# A minibinder for a Psilocybe UBC core domain

The target was a UBC core domain-containing protein from Psilocybe.

Target sequence: MLLARQFEALRKTPDSGFSVGLFEEDNYYEWKVLIIGPPDTLYEGGFLEARLSFPQEFPLLPPKMQFITEMHHPNIYKDGTVCISILHAPGEDQYGYEDAGERWMPVHTAESILVSVISLLSSDTPNLDSPANVDVAKQIRTNPAAYKKEVRRLVRRSAEKAFE

Starting minibinder: MTEEERQEKREEQIIDFLESVVAMIAFYIMQAIKRLERARREGSDKEVIEELEETLEIFLKLLEKYRERLERSKRRLRRRRRQ

Every structure and binding outcome described here came from computation, and nothing was measured in the laboratory.

## The target's strands and acidic loop

The first step made three replacements in the binder's first helix: phenylalanine 17 to leucine, serine 20 to tyrosine and valine 21 to tyrosine. Phe17 had lain across target strand residues Ser19, Val20, Gly21, Lys32 and Leu34. Ser20 had hydrogen-bonded to target Ser19, and Val21 had touched target Leu34. Predicted binding was greatly reduced, with no reliable pose. Losing the flat ring or crowding the strands with tyrosines could have been responsible.

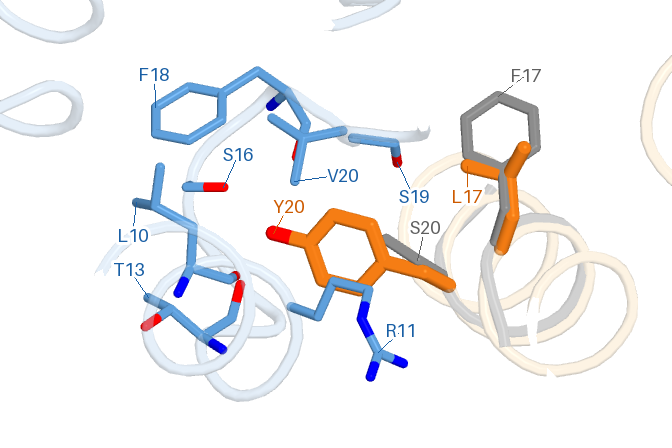
Phenylalanine 17 to leucine and serine 20 to tyrosine, overlaid on the earlier pose near target Phe18, Ser19 and Val20, with old side chains gray, new ones orange and target residues blue. Only one of the repeated predictions is pictured each time, with dashes for its possible hydrogen bonds; some don't hold up in repeat predictions, and the text doesn't count them.

Step 2 changed arginine 35 to methionine and, in the second helix, leucine 52 to isoleucine and isoleucine 58 to threonine. Arg35 had formed salt bridges with target loop residues Asp40 and Glu44, Leu52 had grazed target Glu44, and Ile58 had touched target Ala159. The set was predicted to be severely damaging. No dependable model remained to reveal why, and the starting design stayed the running best.

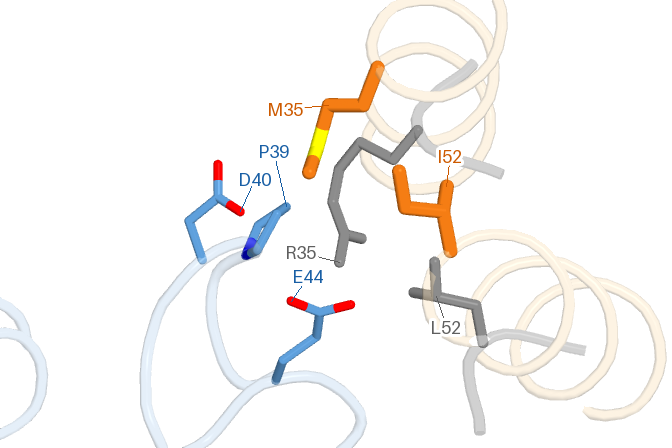
Arginine 35 to methionine and leucine 52 to isoleucine, beside target Pro39, Asp40 and Glu44.

## Around target Phe47 and Ser19

Step 3 combined isoleucine 25 to valine, glutamate 51 to serine, phenylalanine 59 to isoleucine and leucine 62 to isoleucine. Ile25, Phe59 and Leu62 had all packed against target Phe47, while Glu51 had paired with target Arg152. The variant was far inferior by the score, and its placement was uncertain. Reshaping three neighbors of one ring at once may have spoiled their fit.

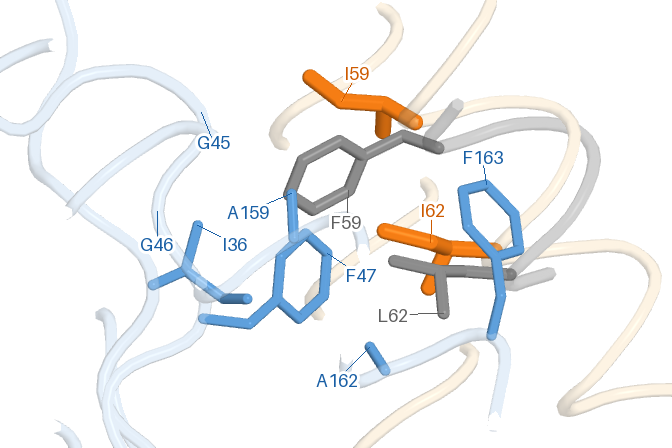
Leucine 62 to isoleucine and phenylalanine 59 to isoleucine, near target Ile36, Phe47 and Phe163.

In step 4 the replacements were glutamine 13 to asparagine, methionine 24 to asparagine, glutamine 31 to phenylalanine and leucine 62 to valine. Gln13 had touched target Glu25, and Met24 had covered target Gly17, Phe18, Ser19, Leu34 and Ile36. Gln31 had no steady partner, while Leu62 had met target Phe47, Ala162 and Phe163. Together they were predicted to stabilize the complex, giving a new running best.

Asn24 hydrogen-bonded to target Ser19 and the backbone of Ser16, Gly17 and Phe18. Val62 kept the leucine's partners, whereas Asn13 and Phe31 made little or no contact. A short amide can both donate and accept hydrogen bonds, so it plausibly suited this exposed backbone, although its contribution was not isolated.

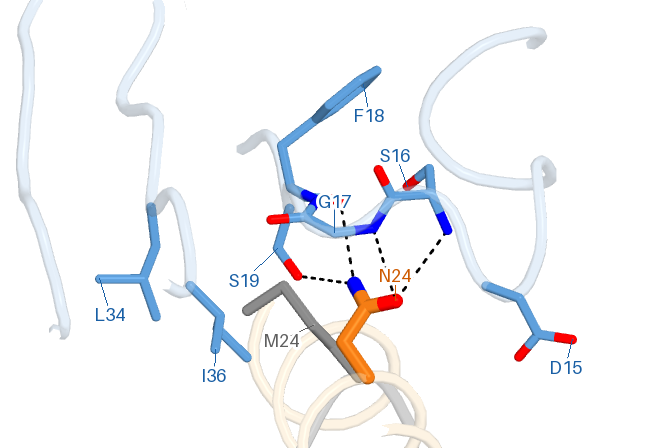
Methionine 24 to asparagine, beside target Ser16, Gly17, Phe18 and Ser19.

Step 5 changed lysine 9 to glutamate, phenylalanine 17 to methionine, asparagine 24 to glutamate and arginine 35 to glutamine. Lys9 had paired with target Asp26, and the others had held the strand, backbone and acidic-loop contacts already described. The combination was predicted to destabilize the complex badly, leaving no credible pose. Among the possible causes, glutamate could not donate hydrogen bonds as Asn24 had, and Glu9 brought negative charge toward an acidic loop.

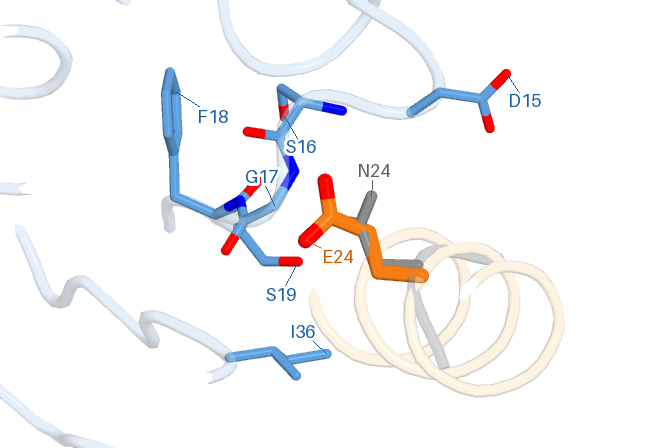
Asparagine 24 to glutamate, superimposed on the earlier pose near target Ser16 to Ser19.

## The edges of the interface

Step 6 changed lysine 9 to leucine and tyrosine 66 to glutamine. Lys9 had its salt bridge to target Asp26, and Tyr66 had only brushed target Leu34 and Ala162. Predicted binding was improved, and both replacements were carried forward. Leu9 packed on target Glu25, whose backbone gained a hydrogen bond from binder Asn13, and Gln66 bonded to the backbone of target Ala162. These contacts may have outweighed an exposed salt bridge, which water weakens.

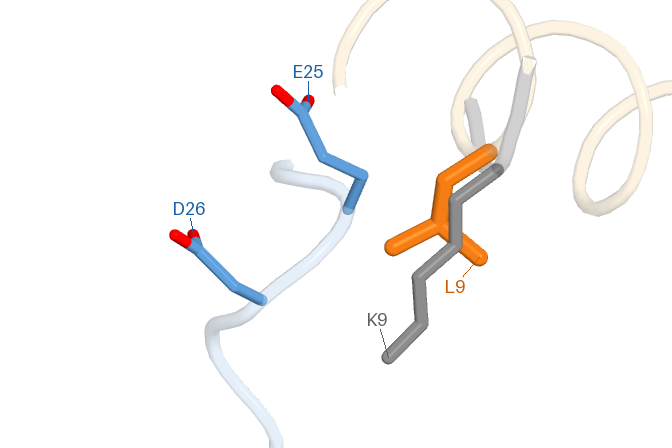
Lysine 9 to leucine, with target Glu25 and Asp26.

Step 7 tried glutamate 54 to aspartate and phenylalanine 59 to asparagine. Glu54 had paired with target Arg156, and Phe59 had packed on target Ile36, Gly45 and Phe47. The pair was predicted to be tolerated, without displacing the running best. The shorter Asp54 scarcely reached the arginine. Asn59 still touched target Phe47 and bonded to the Gly45 backbone, perhaps offsetting the lost ring.

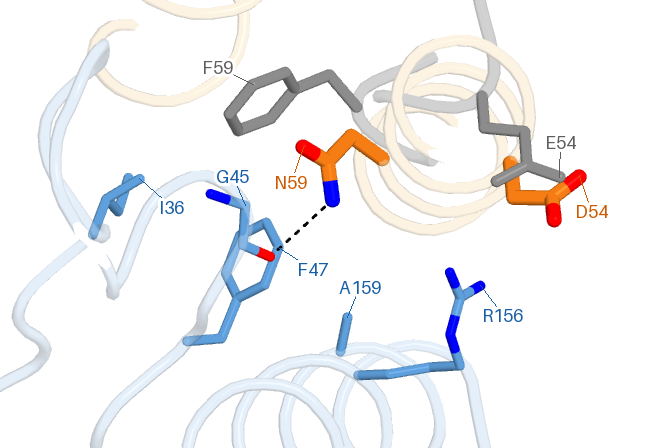
Phenylalanine 59 to asparagine and glutamate 54 to aspartate, near target Gly45, Phe47 and Arg156.

Step 8 brought aspartate 16 to leucine, alanine 32 to leucine and arginine 35 to lysine. Asp16 had formed a salt bridge with target Arg11, Ala32 had no lasting contact, and Arg35 had bridged target Asp40 and Glu44. The trio was predicted to be advantageous and became the running best.

Leu16 packed on target Arg11, which now hydrogen-bonded to binder Asn13. Lys35 kept both salt bridges and packed on target Glu44, which Leu32 grazed. Binder Tyr28 also gained bonds to the backbone of target Gly37 and Gly45. A closer fit along this loop was a possible explanation, though no single replacement could be credited.

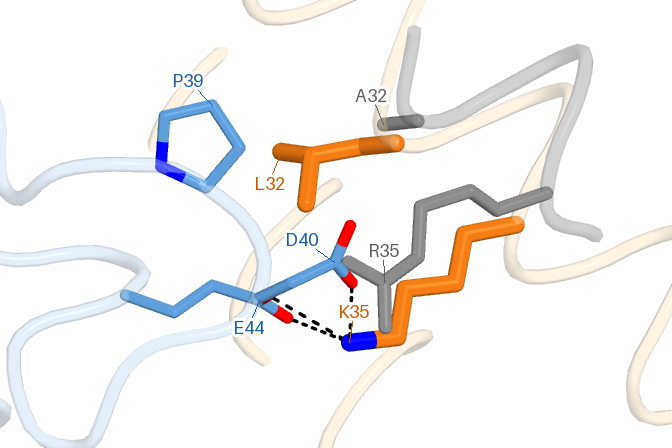
Arginine 35 to lysine and alanine 32 to leucine, beside target Pro39, Asp40 and Glu44.

## Along both binder helices

Step 9 changed asparagine 13 to tryptophan and phenylalanine 17 to isoleucine. Asn13 had bonded to target Arg11 and Glu25, and Phe17 had rested on the strands. Predicted binding was sharply reduced, and no trustworthy pose emerged. Tryptophan may have been too bulky, or branched isoleucine a poor substitute for a ring.

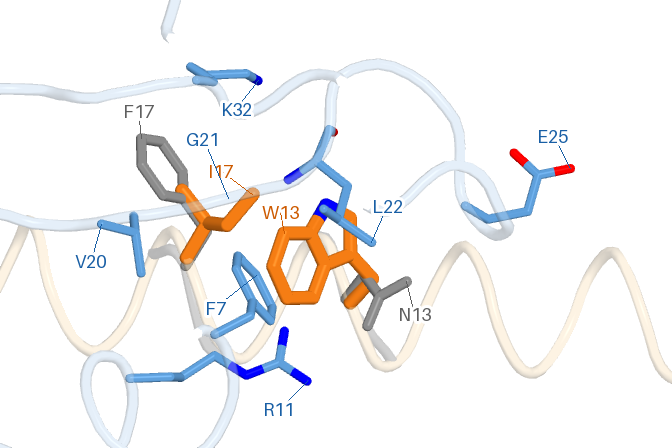
Phenylalanine 17 to isoleucine and asparagine 13 to tryptophan, placed on the earlier pose near target Arg11, Val20, Glu25 and Lys32.

Step 10 joined glutamine 7 to alanine and alanine 23 to glycine with phenylalanine 59 to asparagine. Gln7 had no regular partner, Ala23 had barely reached target Asp15, and Phe59 had its three packing partners. Predicted binding was essentially unchanged, so the running best stood. Asn59 again bonded to target Gly45, and the other positions probably had little contact to lose.

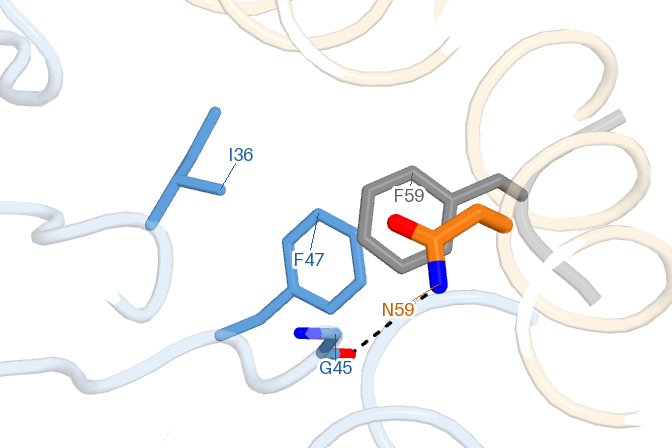
Phenylalanine 59 to asparagine, with target Ile36, Gly45 and Phe47.

Step 11 made four replacements: lysine 35 to asparagine, glutamate 51 to threonine, glutamate 54 to leucine and valine 62 to isoleucine. Lys35 and Glu51 had held their salt bridges, Glu54 had by now only grazed target Arg156, and Val62 had touched target Phe47, Ala162 and Phe163. The variant scored about level and was not kept. Those salt bridges vanished, while Leu54 packed on target Arg156 and Ile62 added target Ala159. Either the packing compensated or the bridges had contributed little.

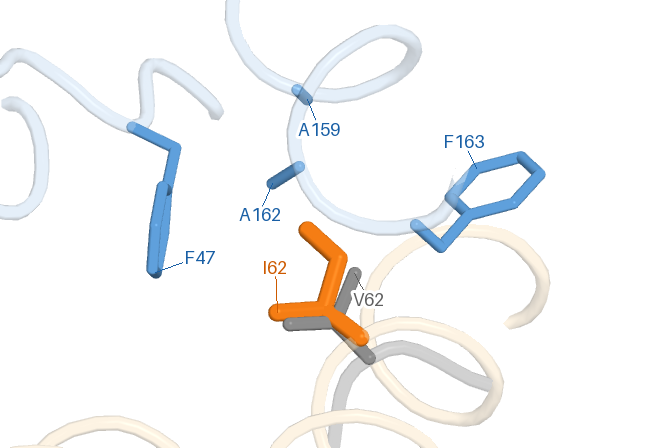
Valine 62 to isoleucine, among target Phe47, Ala159, Ala162 and Phe163.

Step 12 changed phenylalanine 17 to histidine and lysine 65 to asparagine. Phe17 had covered target Ser19, Val20, Gly21 and Lys32, and Lys65 had bonded to the backbone of target Phe163 and Glu164. Both together were predicted to be tolerated, but were not adopted. Asn65 retained only packing on target Phe163. His17 kept all four partners and bonded to the target Val20 backbone. Since leucine, methionine and isoleucine had appeared here only in much poorer variants, a flat ring seemed to matter.

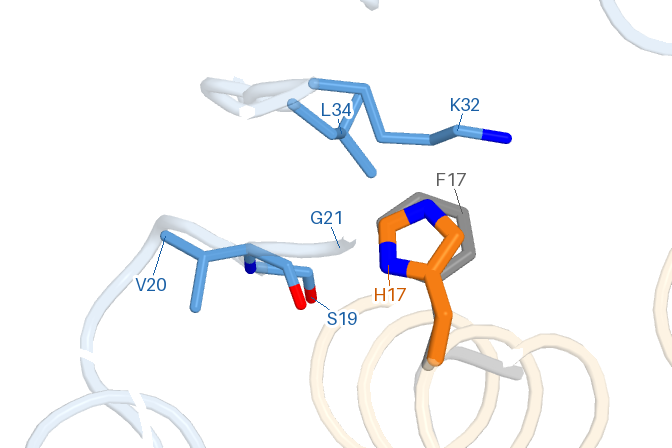
Phenylalanine 17 to histidine, against target Ser19, Val20, Gly21 and Lys32.

Step 13 combined arginine 6 to leucine, leucine 16 to histidine, lysine 65 to arginine and glutamine 66 to histidine. Arg6 had paired with target Glu25 and Asp26, while the others had touched target Arg11, Phe163 and Glu164, and (lightly) Ala162, respectively. Predicted binding hardly moved, and the running best remained. Leu6 lost the salt bridges, but each new residue kept some contact, suggesting that these peripheral sites were permissive.

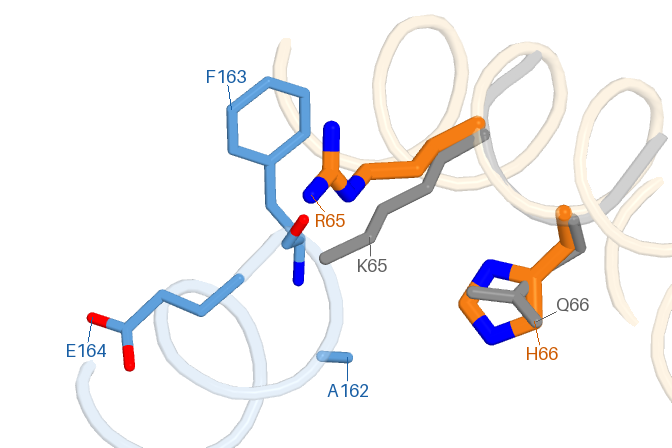
Lysine 65 to arginine and glutamine 66 to histidine, beside target Ala162, Phe163 and Glu164.

## From target Ser19 to Phe47

Step 14 paired phenylalanine 31 to histidine with phenylalanine 59 to asparagine. Phe31 had come to lie on target Pro39, Asp40 and Glu44, and Phe59 on target Ile36, Gly45 and Phe47. The variant was inferior by the score and was set aside. His31 touched only target Pro39, and Asn59 only target Phe47. Because Asn59 had been tolerated twice, the smaller, more polar ring at 31 was the likelier cause.

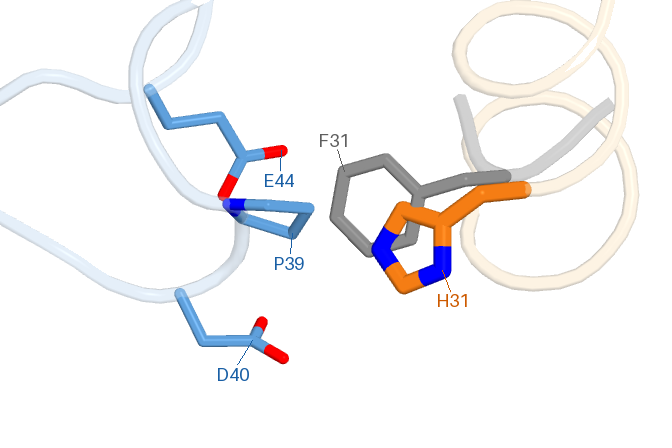
Phenylalanine 31 to histidine, near target Pro39, Asp40 and Glu44.

Step 15 changed leucine 9 to asparagine, serine 20 to glycine, isoleucine 25 to alanine and glutamate 54 to leucine. Their target partners had been Glu25, Ser19, Phe47 and, faintly, Arg156, in that order. The set was predicted to be neutral and was not retained. Asn9 lost contact and Ala25 only skimmed target Ile36, but Gly20 bonded to target Ser19 through backbone, and Leu54 packed on target Arg156. Binder Val21 reached target Phe47, possibly standing in for Ile25.

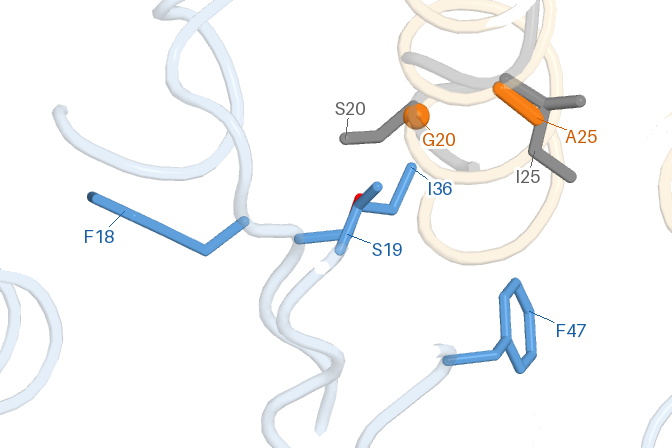
Serine 20 to glycine and isoleucine 25 to alanine, with target Ser19, Ile36 and Phe47.

Step 16 tried tyrosine 28 to isoleucine, arginine 38 to alanine and phenylalanine 59 to asparagine. Tyr28 had packed on target Ile36 and Pro39 and bonded to the loop backbone, Arg38 had no steady contact, and Phe59 had sat against target Ile36, Gly45 and Phe47. Predicted binding was about unchanged. Asn59 bonded to target Gly45, and Ile28 kept the tyrosine's packing without its hydrogen bonds, suggesting those were dispensable.

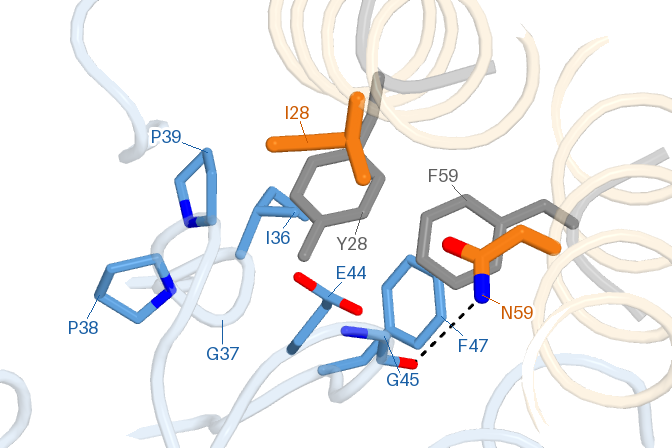
Tyrosine 28 to isoleucine and phenylalanine 59 to asparagine, near target Ile36, Pro39, Gly45 and Phe47.

## What the target wanted

The best design came from step 8 and carried the replacements of steps 4, 6 and 8. It was far superior to the start by the score, with a confidently predicted interface.

Final sequence: MTEEERQELREENIILFLESVVANIAFYIMFLIKKLERARREGSDKEVIEELEETLEIFLKVLEKQRERLERSKRRLRRRRRQ

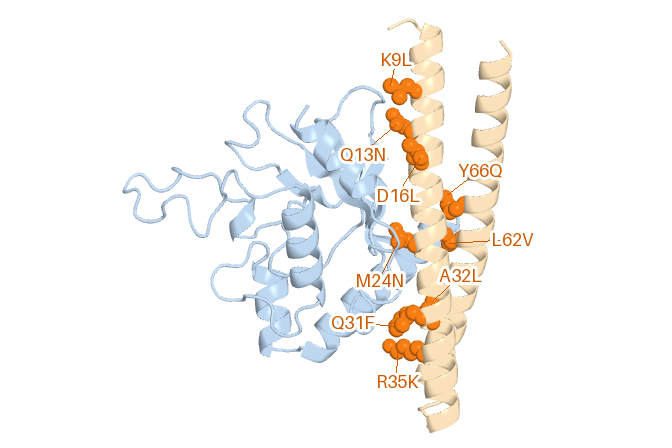
The final complex, with the target pale blue, the binder pale orange and side chains that differ from the start as orange spheres.

The predictions favored a first helix with a flat ring at 17 over the target strands, small residues at 20 and 21, and asparagine at 24 facing the backbone of target Ser16 to Phe18. Along the target's Pro39 loop they favored a hydrophobic side chain at 28 and phenylalanine at 31, with lysine at 35 suitable but not essential. On the second helix, valine or isoleucine at 62 fitted between target Phe47 and Phe163, while 59 accepted phenylalanine or asparagine. Several exposed salt bridges appeared expendable.

The predictions argued against aliphatic residues at 17, great bulk at 13, 20 or 21, glutamate at 24, histidine at 31, and reshaping several neighbors of target Phe47 together. Each warning came from combined replacements and so remained an inference.